# Side-chain swaps in a minibinder against a DUF547 protein

The target was a DUF547 domain-containing protein from Sphingobacteriaceae.

Target sequence: MAIFSNSESFHQHQIWNVLVQKYVDAHGFVNYKSFKNNETELDEYLDLITQNPPKSSWSTSKKLAYWINAYNAFTVKLIMNNYGVGDIKAIGAAHQQSPFKISFFKIGEEDFTLDRLEHEILRKEFNEPRIHFCLVCASFSCPKFRNEAFIADKLEEQLDDQTSDFINDPDKNSLNHNPIGISSLFQWYWSDFSAYFTDTKSLLNWINKYSKTPINVNDEIEYLPYNCALNGI

Starting binder sequence: GVTVEDLYDELKYMIDLLREVYIEMTEEEREEYKEDLHEIPWDTRDVYFAPEGIDEEDLKEEIQEVIDKIEDLIEEIRRERQ

Folding the sequences together gives this model.
């Protein structure tokens, strides 16, 4: 008889995996309405996240997968707590502050906001620019909501898959144009990609690595408007 | 008058200018200013995701603060190089 420890089972993020397989389609469109009807199971997963803050003994991949899944799951929770909005900025209006600064969850005993999780943990501790293609802020222009949990054993493949999907998504970037249209996400977070910058064209060289069709890295770029409309119903 | 759209355009220009300065920065300079380089993307995202219905003059002030932060950083880097 094989006995599996609870800690190894936890790192499979099975509850979250089942939830996103059920409520997120292959295009990343979220059925928030159906998700809300089954919010108890989401709350069970969020309790596990809250009760199991990352330990120093975890691998980097286990920590990173935990934080990415936590961010996306709590983003869904934020939408459900404010169900009926059509735009994440409308949640901010109801709380008189940025939706990412709302304090509504804990990790262990610590109060958290989505901003703290993204900027003070993910961006600061991991030096991993591909997170920007995995974190979903519930907006149309956000990366595609992945319909499986991020897990340590698959994380490298999952990070590259999300990056490739985002870069090649014609709703996010207009790569076969001159000027080349790219998501404002690249402008906002350009310094997180800084390991790849040796000149002003280094960002396009990095993007071209993932592009299905070669782009002319000498073309001018323009940053496309960011659509904050909700990525589901 | 200066519109919110005008200020977003100026912010985009200032971000591009900072990127050009960054390319010329030494590794030591990049480490020295690493907190500013970490915070500016956060500040930028905040003004793009300002809550719906924010007072327009308040939003203009917030965007201008980010523009000023970038300008001050660029001026400090350039001053230290002399």

All structures and binding effects described here were computed, and however plausible, they are predictions rather than measurements.

## Step 1: R45H

Swapping the binder's Arg45 for histidine was predicted to impair binding severely. From helix 2, arginine had formed salt bridges with the target's Asp115 and Glu118, hydrogen-bonded to His119 and rested against Phe100 and Trp188. The variant could not be placed reliably on the target. Histidine, shorter and mostly uncharged, probably could not serve this acidic patch.

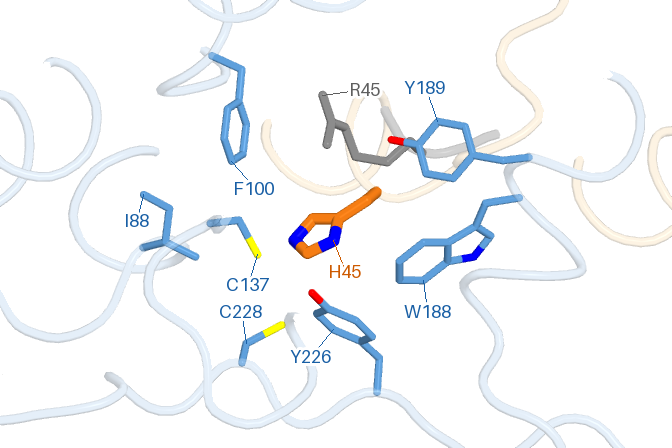
R45H near the target's Phe100 and Trp188, with the old side chain gray, the new one orange and target residues blue. The close-ups each come from a single predicted structure, whose polar contacts are dashed; a bond that most other predictions lack is treated as absent in the text.

## Step 2: Y22K

Y22K, in helix 1, was also predicted to impair binding greatly. The binder's Tyr22 had lain against the target's Trp190 and Ser194, hydrogen-bonding to the serine. Lysine replaced a broad ring with a flexible, charged chain, and no dependable complex emerged.

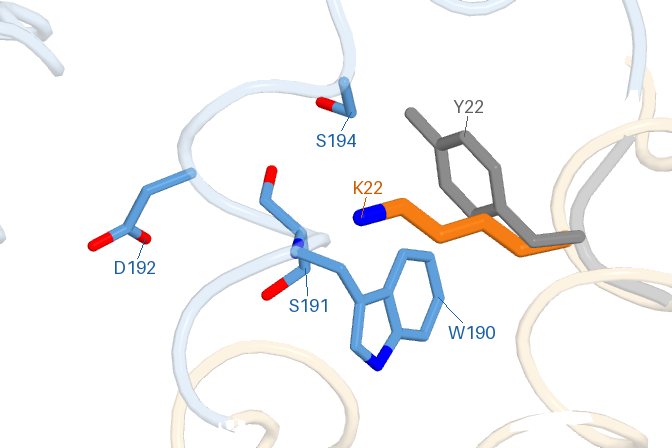
Y22K overlaid on the earlier pose, beside the target's Trp190 and Ser194.

## Step 3: Y22M

Methionine at the same position brought a large predicted loss of binding. It touched the target's Trp190 and Ser191 but lost Ser194, while the binder's Ile23 shifted from Thr200 to Thr198. Hydrophobic contact alone seemed insufficient: both replacements lacked tyrosine's ring and hydroxyl.

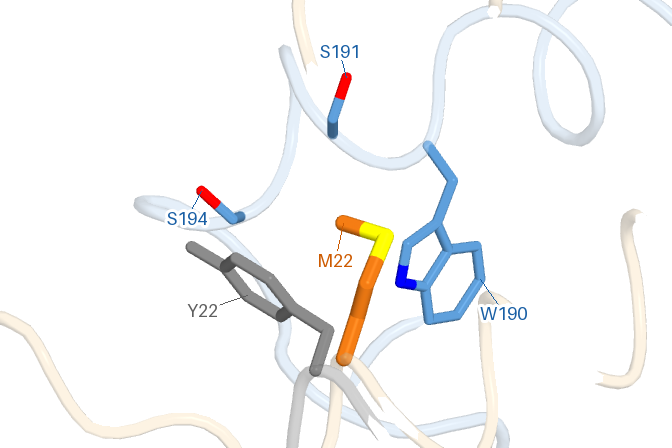
Y22M with the target's Trp190, Ser191 and Ser194.

## Step 4: I23P

The helix 1 swap I23P was predicted to improve binding and was carried forward in the best design so far. Isoleucine had contacted the target's Asp199 and Thr200, whereas proline only grazed Thr198. The binder's Arg19 and Tyr22 now reached Thr198 too, Arg19 left Phe197, and Arg45 gained a hydrogen bond to the target's Tyr71. Proline usually disturbs helices, but here its compact ring may have let neighboring residues settle more favorably.

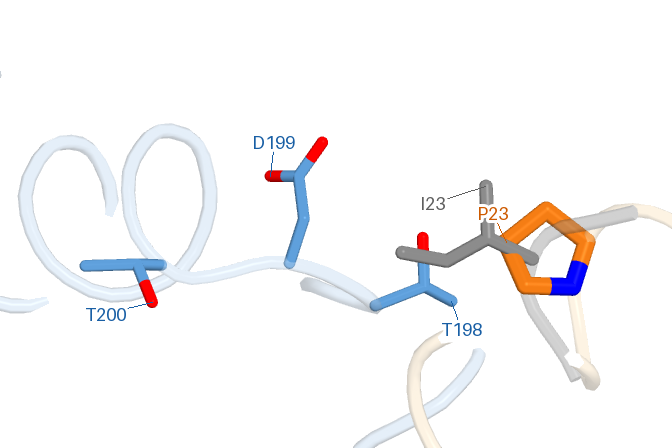
I23P beside the target's Thr198, Asp199 and Thr200.

## Step 5: R45H

Repeated in the Pro23 design, R45H was again predicted to impair binding severely. Here arginine had engaged the target's Tyr71, Phe100 and Glu118, and histidine again left the binder's placement uncertain. The need for a long, positive side chain apparently persisted.

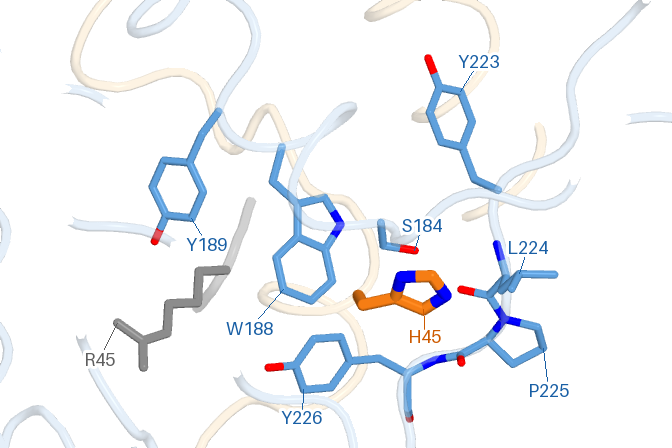
R45H overlaid on the earlier pose, near the target's Trp188, Tyr189 and Tyr226.

## Step 6: F49M

Predicted binding fell sharply with F49M. The binder's Phe49, in helix 2, had nestled among the target's Ile88, Phe100, Trp188, Tyr226 and Cys228. Methionine gave no trustworthy arrangement, suggesting that a flexible hydrophobic chain could not replace a flat ring in this pocket.

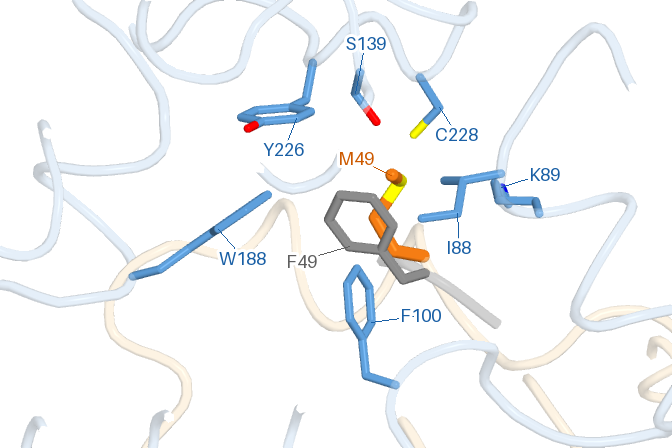
F49M overlaid on the earlier pose, among the target's Ile88, Phe100, Trp188 and Tyr226.

## Step 7: D46E

D46E was predicted to impair binding greatly. The binder's Asp46, in helix 2, had formed a salt bridge with the target's Lys101 while lying near the similarly charged Asp115. Glutamate kept the charge, yet the complex became uncertain. Its extra length may have upset this balance of attraction and repulsion.

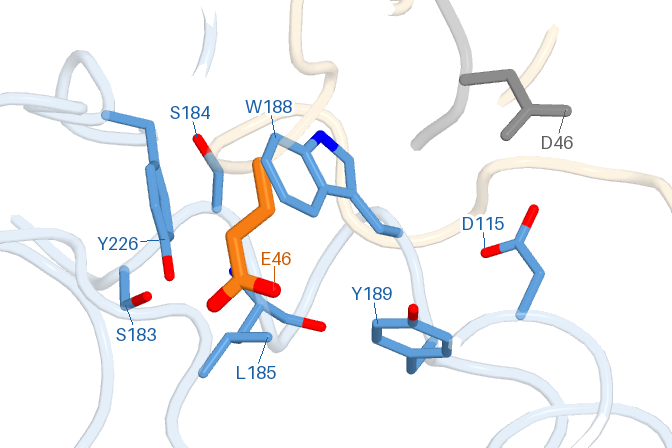
D46E overlaid on the earlier pose, with the target's Asp115, Trp188 and Tyr189.

## Step 8: P41Y

A large predicted impairment followed P41Y. The binder's Pro41 had fitted against the target's Arg123, Trp188 and Tyr189, and the variant found no convincing position. Tyrosine may have been too bulky, or helix 2 may have depended on the shape proline imposed.

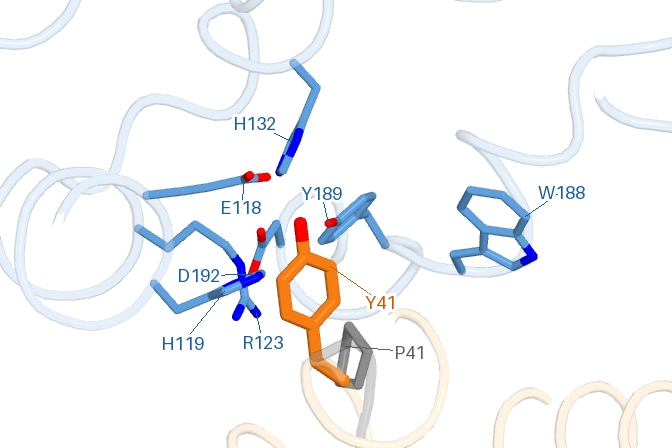
P41Y overlaid on the earlier pose, near the target's Arg123, Trp188 and Tyr189.

## Step 9: L18A

Trimming the binder's Leu18 to alanine was predicted to impair binding severely. Leucine had reached from helix 1 to the target's Trp190; without it, the model could not settle on a complex. Alanine was probably too small to cover the tryptophan or support the binder's own packing.

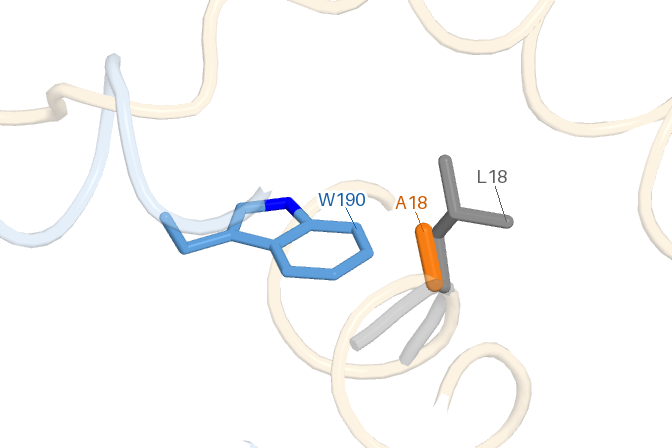
L18A overlaid on the earlier pose, beside the target's Trp190.

## Step 10: R19K

R19K was predicted to impair binding. The binder's Arg19, in helix 1, had touched the target's Trp190 and Thr198 and hydrogen-bonded to Tyr223. Lysine kept Trp190 and the hydrogen bond but lost Thr198, and the binder's Arg45 lost its bond to Tyr71. Arginine's broader, longer tip therefore seemed to offer more than charge.

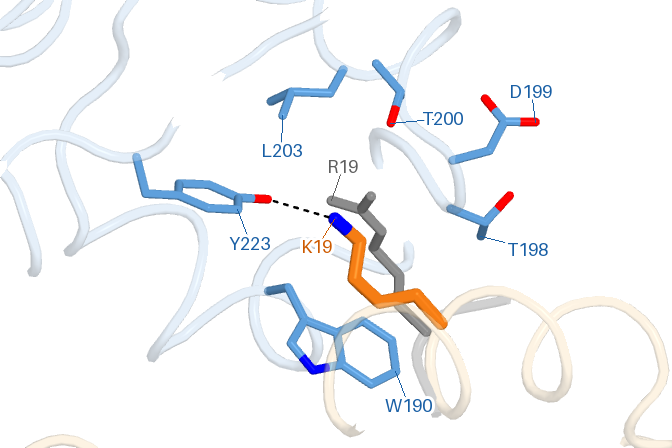
R19K with the target's Trp190, Thr198 and Tyr223.

## Step 11: K12T

With K12T, predicted binding suffered greatly. The binder's Lys12, in helix 1, had leaned on the target's Gln187 and made a hydrogen bond to it involving backbone. The variant's position was unresolved. Short, branched threonine may have lost the packing or destabilized the helix.

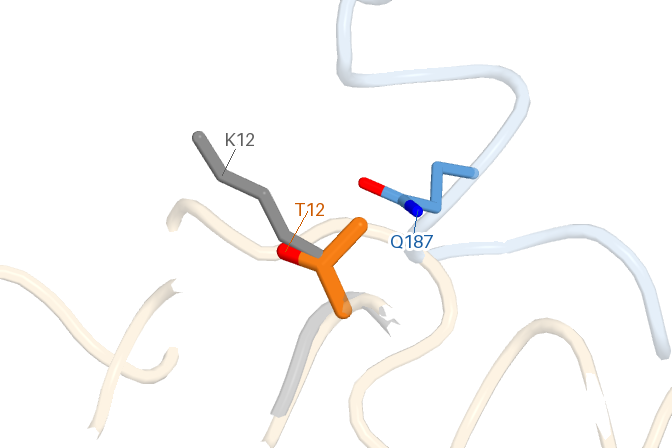
K12T overlaid on the earlier pose, beside the target's Gln187.

## Step 12: F49E

Glutamate in place of the binder's Phe49 was predicted to impair binding severely. No reliable complex formed to replace the ring's contacts with the target's Ile88, Phe100, Trp188, Tyr226 and Cys228. Besides losing the ring, this swap probably paid a cost for putting a charge in nonpolar surroundings.

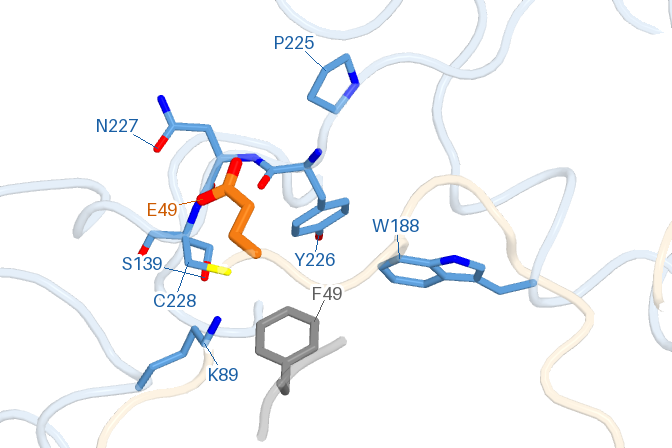
F49E overlaid on the earlier pose, near the target's Trp188, Tyr226 and Cys228.

## Step 13: T44I

T44I, in helix 2, was predicted to improve binding and joined I23P in the best design so far. Both side chains touched the target's Trp188, and the binder's Pro41 lost its contact with that residue, so the contacts alone did not explain the gain. Isoleucine plausibly offered the tryptophan a larger nonpolar surface than threonine had.

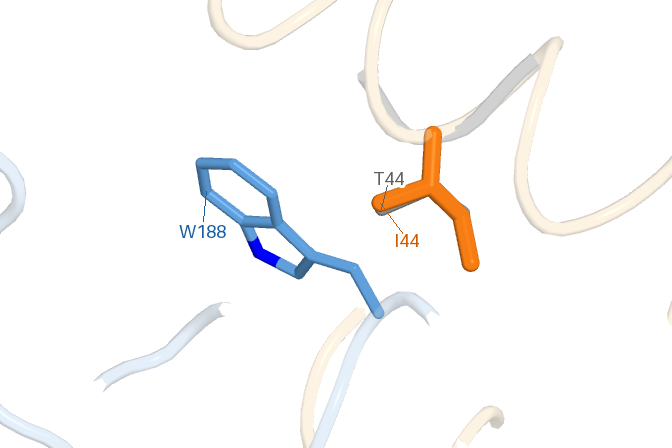
T44I against the target's Trp188.

## Step 14: R19Q

Glutamine at the binder's position 19 was predicted to impair binding. It retained the target's Trp190 but lost Thr198 and the Tyr223 hydrogen bond, and the binder's Lys12 parted from Gln187. Glutamine probably lacked the reach to span this site.

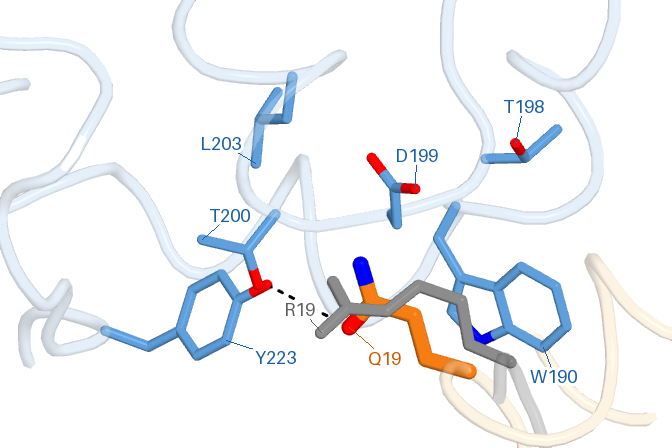
R19Q with the target's Trp190, Thr198 and Tyr223.

## Step 15: R19Y

For R19Y, the predicted impairment was large. Tyrosine likewise kept only the target's Trp190. The binder's Leu37 lost that tryptophan, although Pro41 regained Trp188. Every replacement for Arg19 had lost Thr198, and a rigid ring may also have disturbed nearby packing.

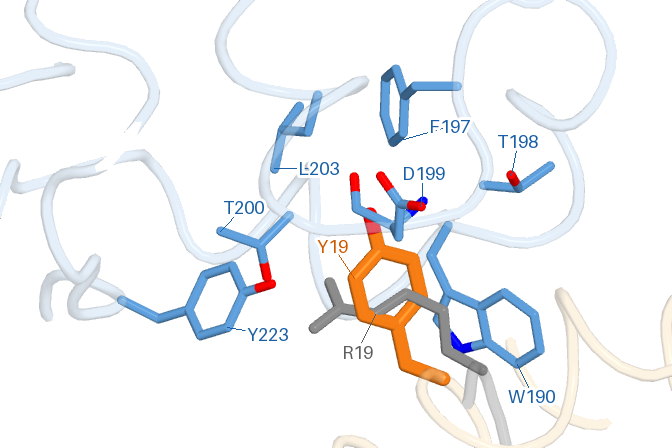
R19Y with the target's Trp190, Thr198 and Tyr223.

## Step 16: E52Q

E52Q left predicted binding essentially unchanged and was not kept. In the loop after helix 2, either binder residue touched the target's Lys89 and Ala90 and made a backbone-to-backbone hydrogen bond with Lys89. That bond needed no side-chain charge, which probably explained the tolerance.

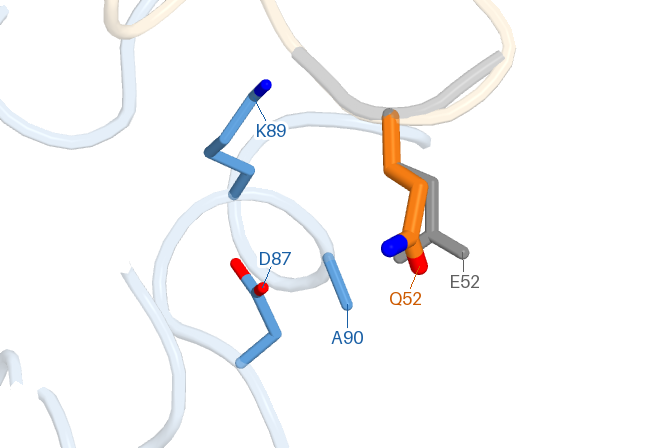
E52Q beside the target's Lys89 and Ala90.

## Step 17: F49H

Changing the binder's Phe49 to histidine was predicted to impair binding greatly. Histidine still met the target's Phe100, Trp188 and Tyr226, but lost the contacts phenylalanine made in this design with Ile88, Cys137 and Cys228. A smaller, more polar ring apparently filled the pocket poorly.

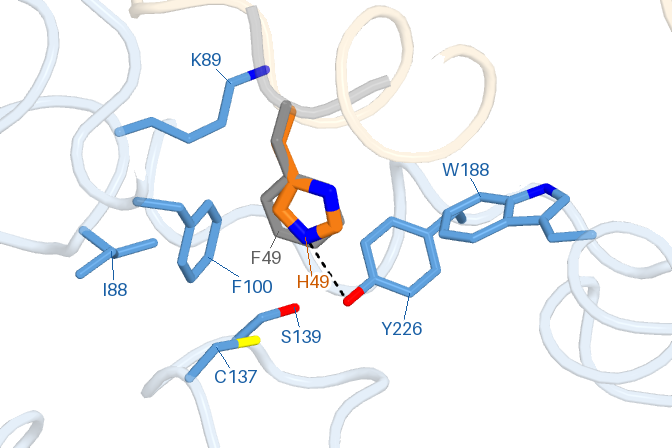
F49H among the target's Ile88, Phe100, Cys137, Trp188 and Tyr226.

## The resulting design

The best design overall carried I23P and T44I. It was predicted to bind far better than the starting binder, with a confidently modelled interface.

Final binder sequence: GVTVEDLYDELKYMIDLLREVYPEMTEEEREEYKEDLHEIPWDIRDVYFAPEGIDEEDLKEEIQEVIDKIEDLIEEIRRERQ

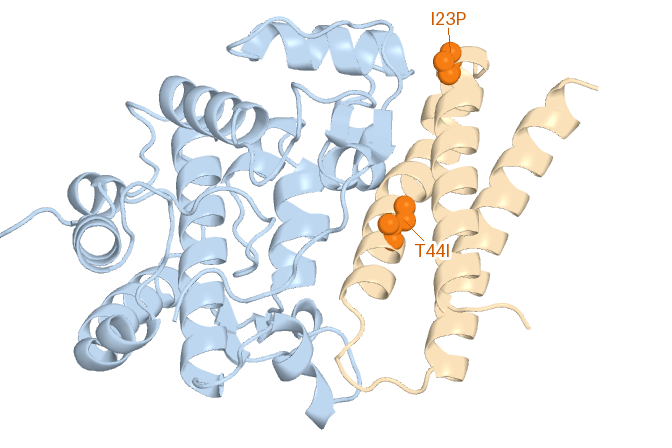
The final complex, with the target pale blue, the binder pale orange and the changed side chains as orange spheres.

## What this target wants

The predictions favored close packing around the target's Trp188 and Trp190. On the binder's helix 2, this meant isoleucine at 44 and a full-sized hydrophobic ring at 49, where methionine, glutamate and histidine all fared badly. On helix 1, it meant Leu18, Tyr22 with its hydroxyl toward the target's Ser194, and Arg19 spanning Trp190, Thr198 and Tyr223. Compact proline was preferred to isoleucine at binder position 23 and to tyrosine at 41.

The favored polar residues were the binder's Arg45 facing the target's Asp115 and Glu118, the short Asp46 facing Lys101, and Lys12 alongside Gln187. The charge at binder position 52 appeared dispensable. Overall, the predictions argued against shrinking the hydrophobic contacts, placing charge in the aromatic pocket, or assuming that a side chain of the same charge would fit equally well.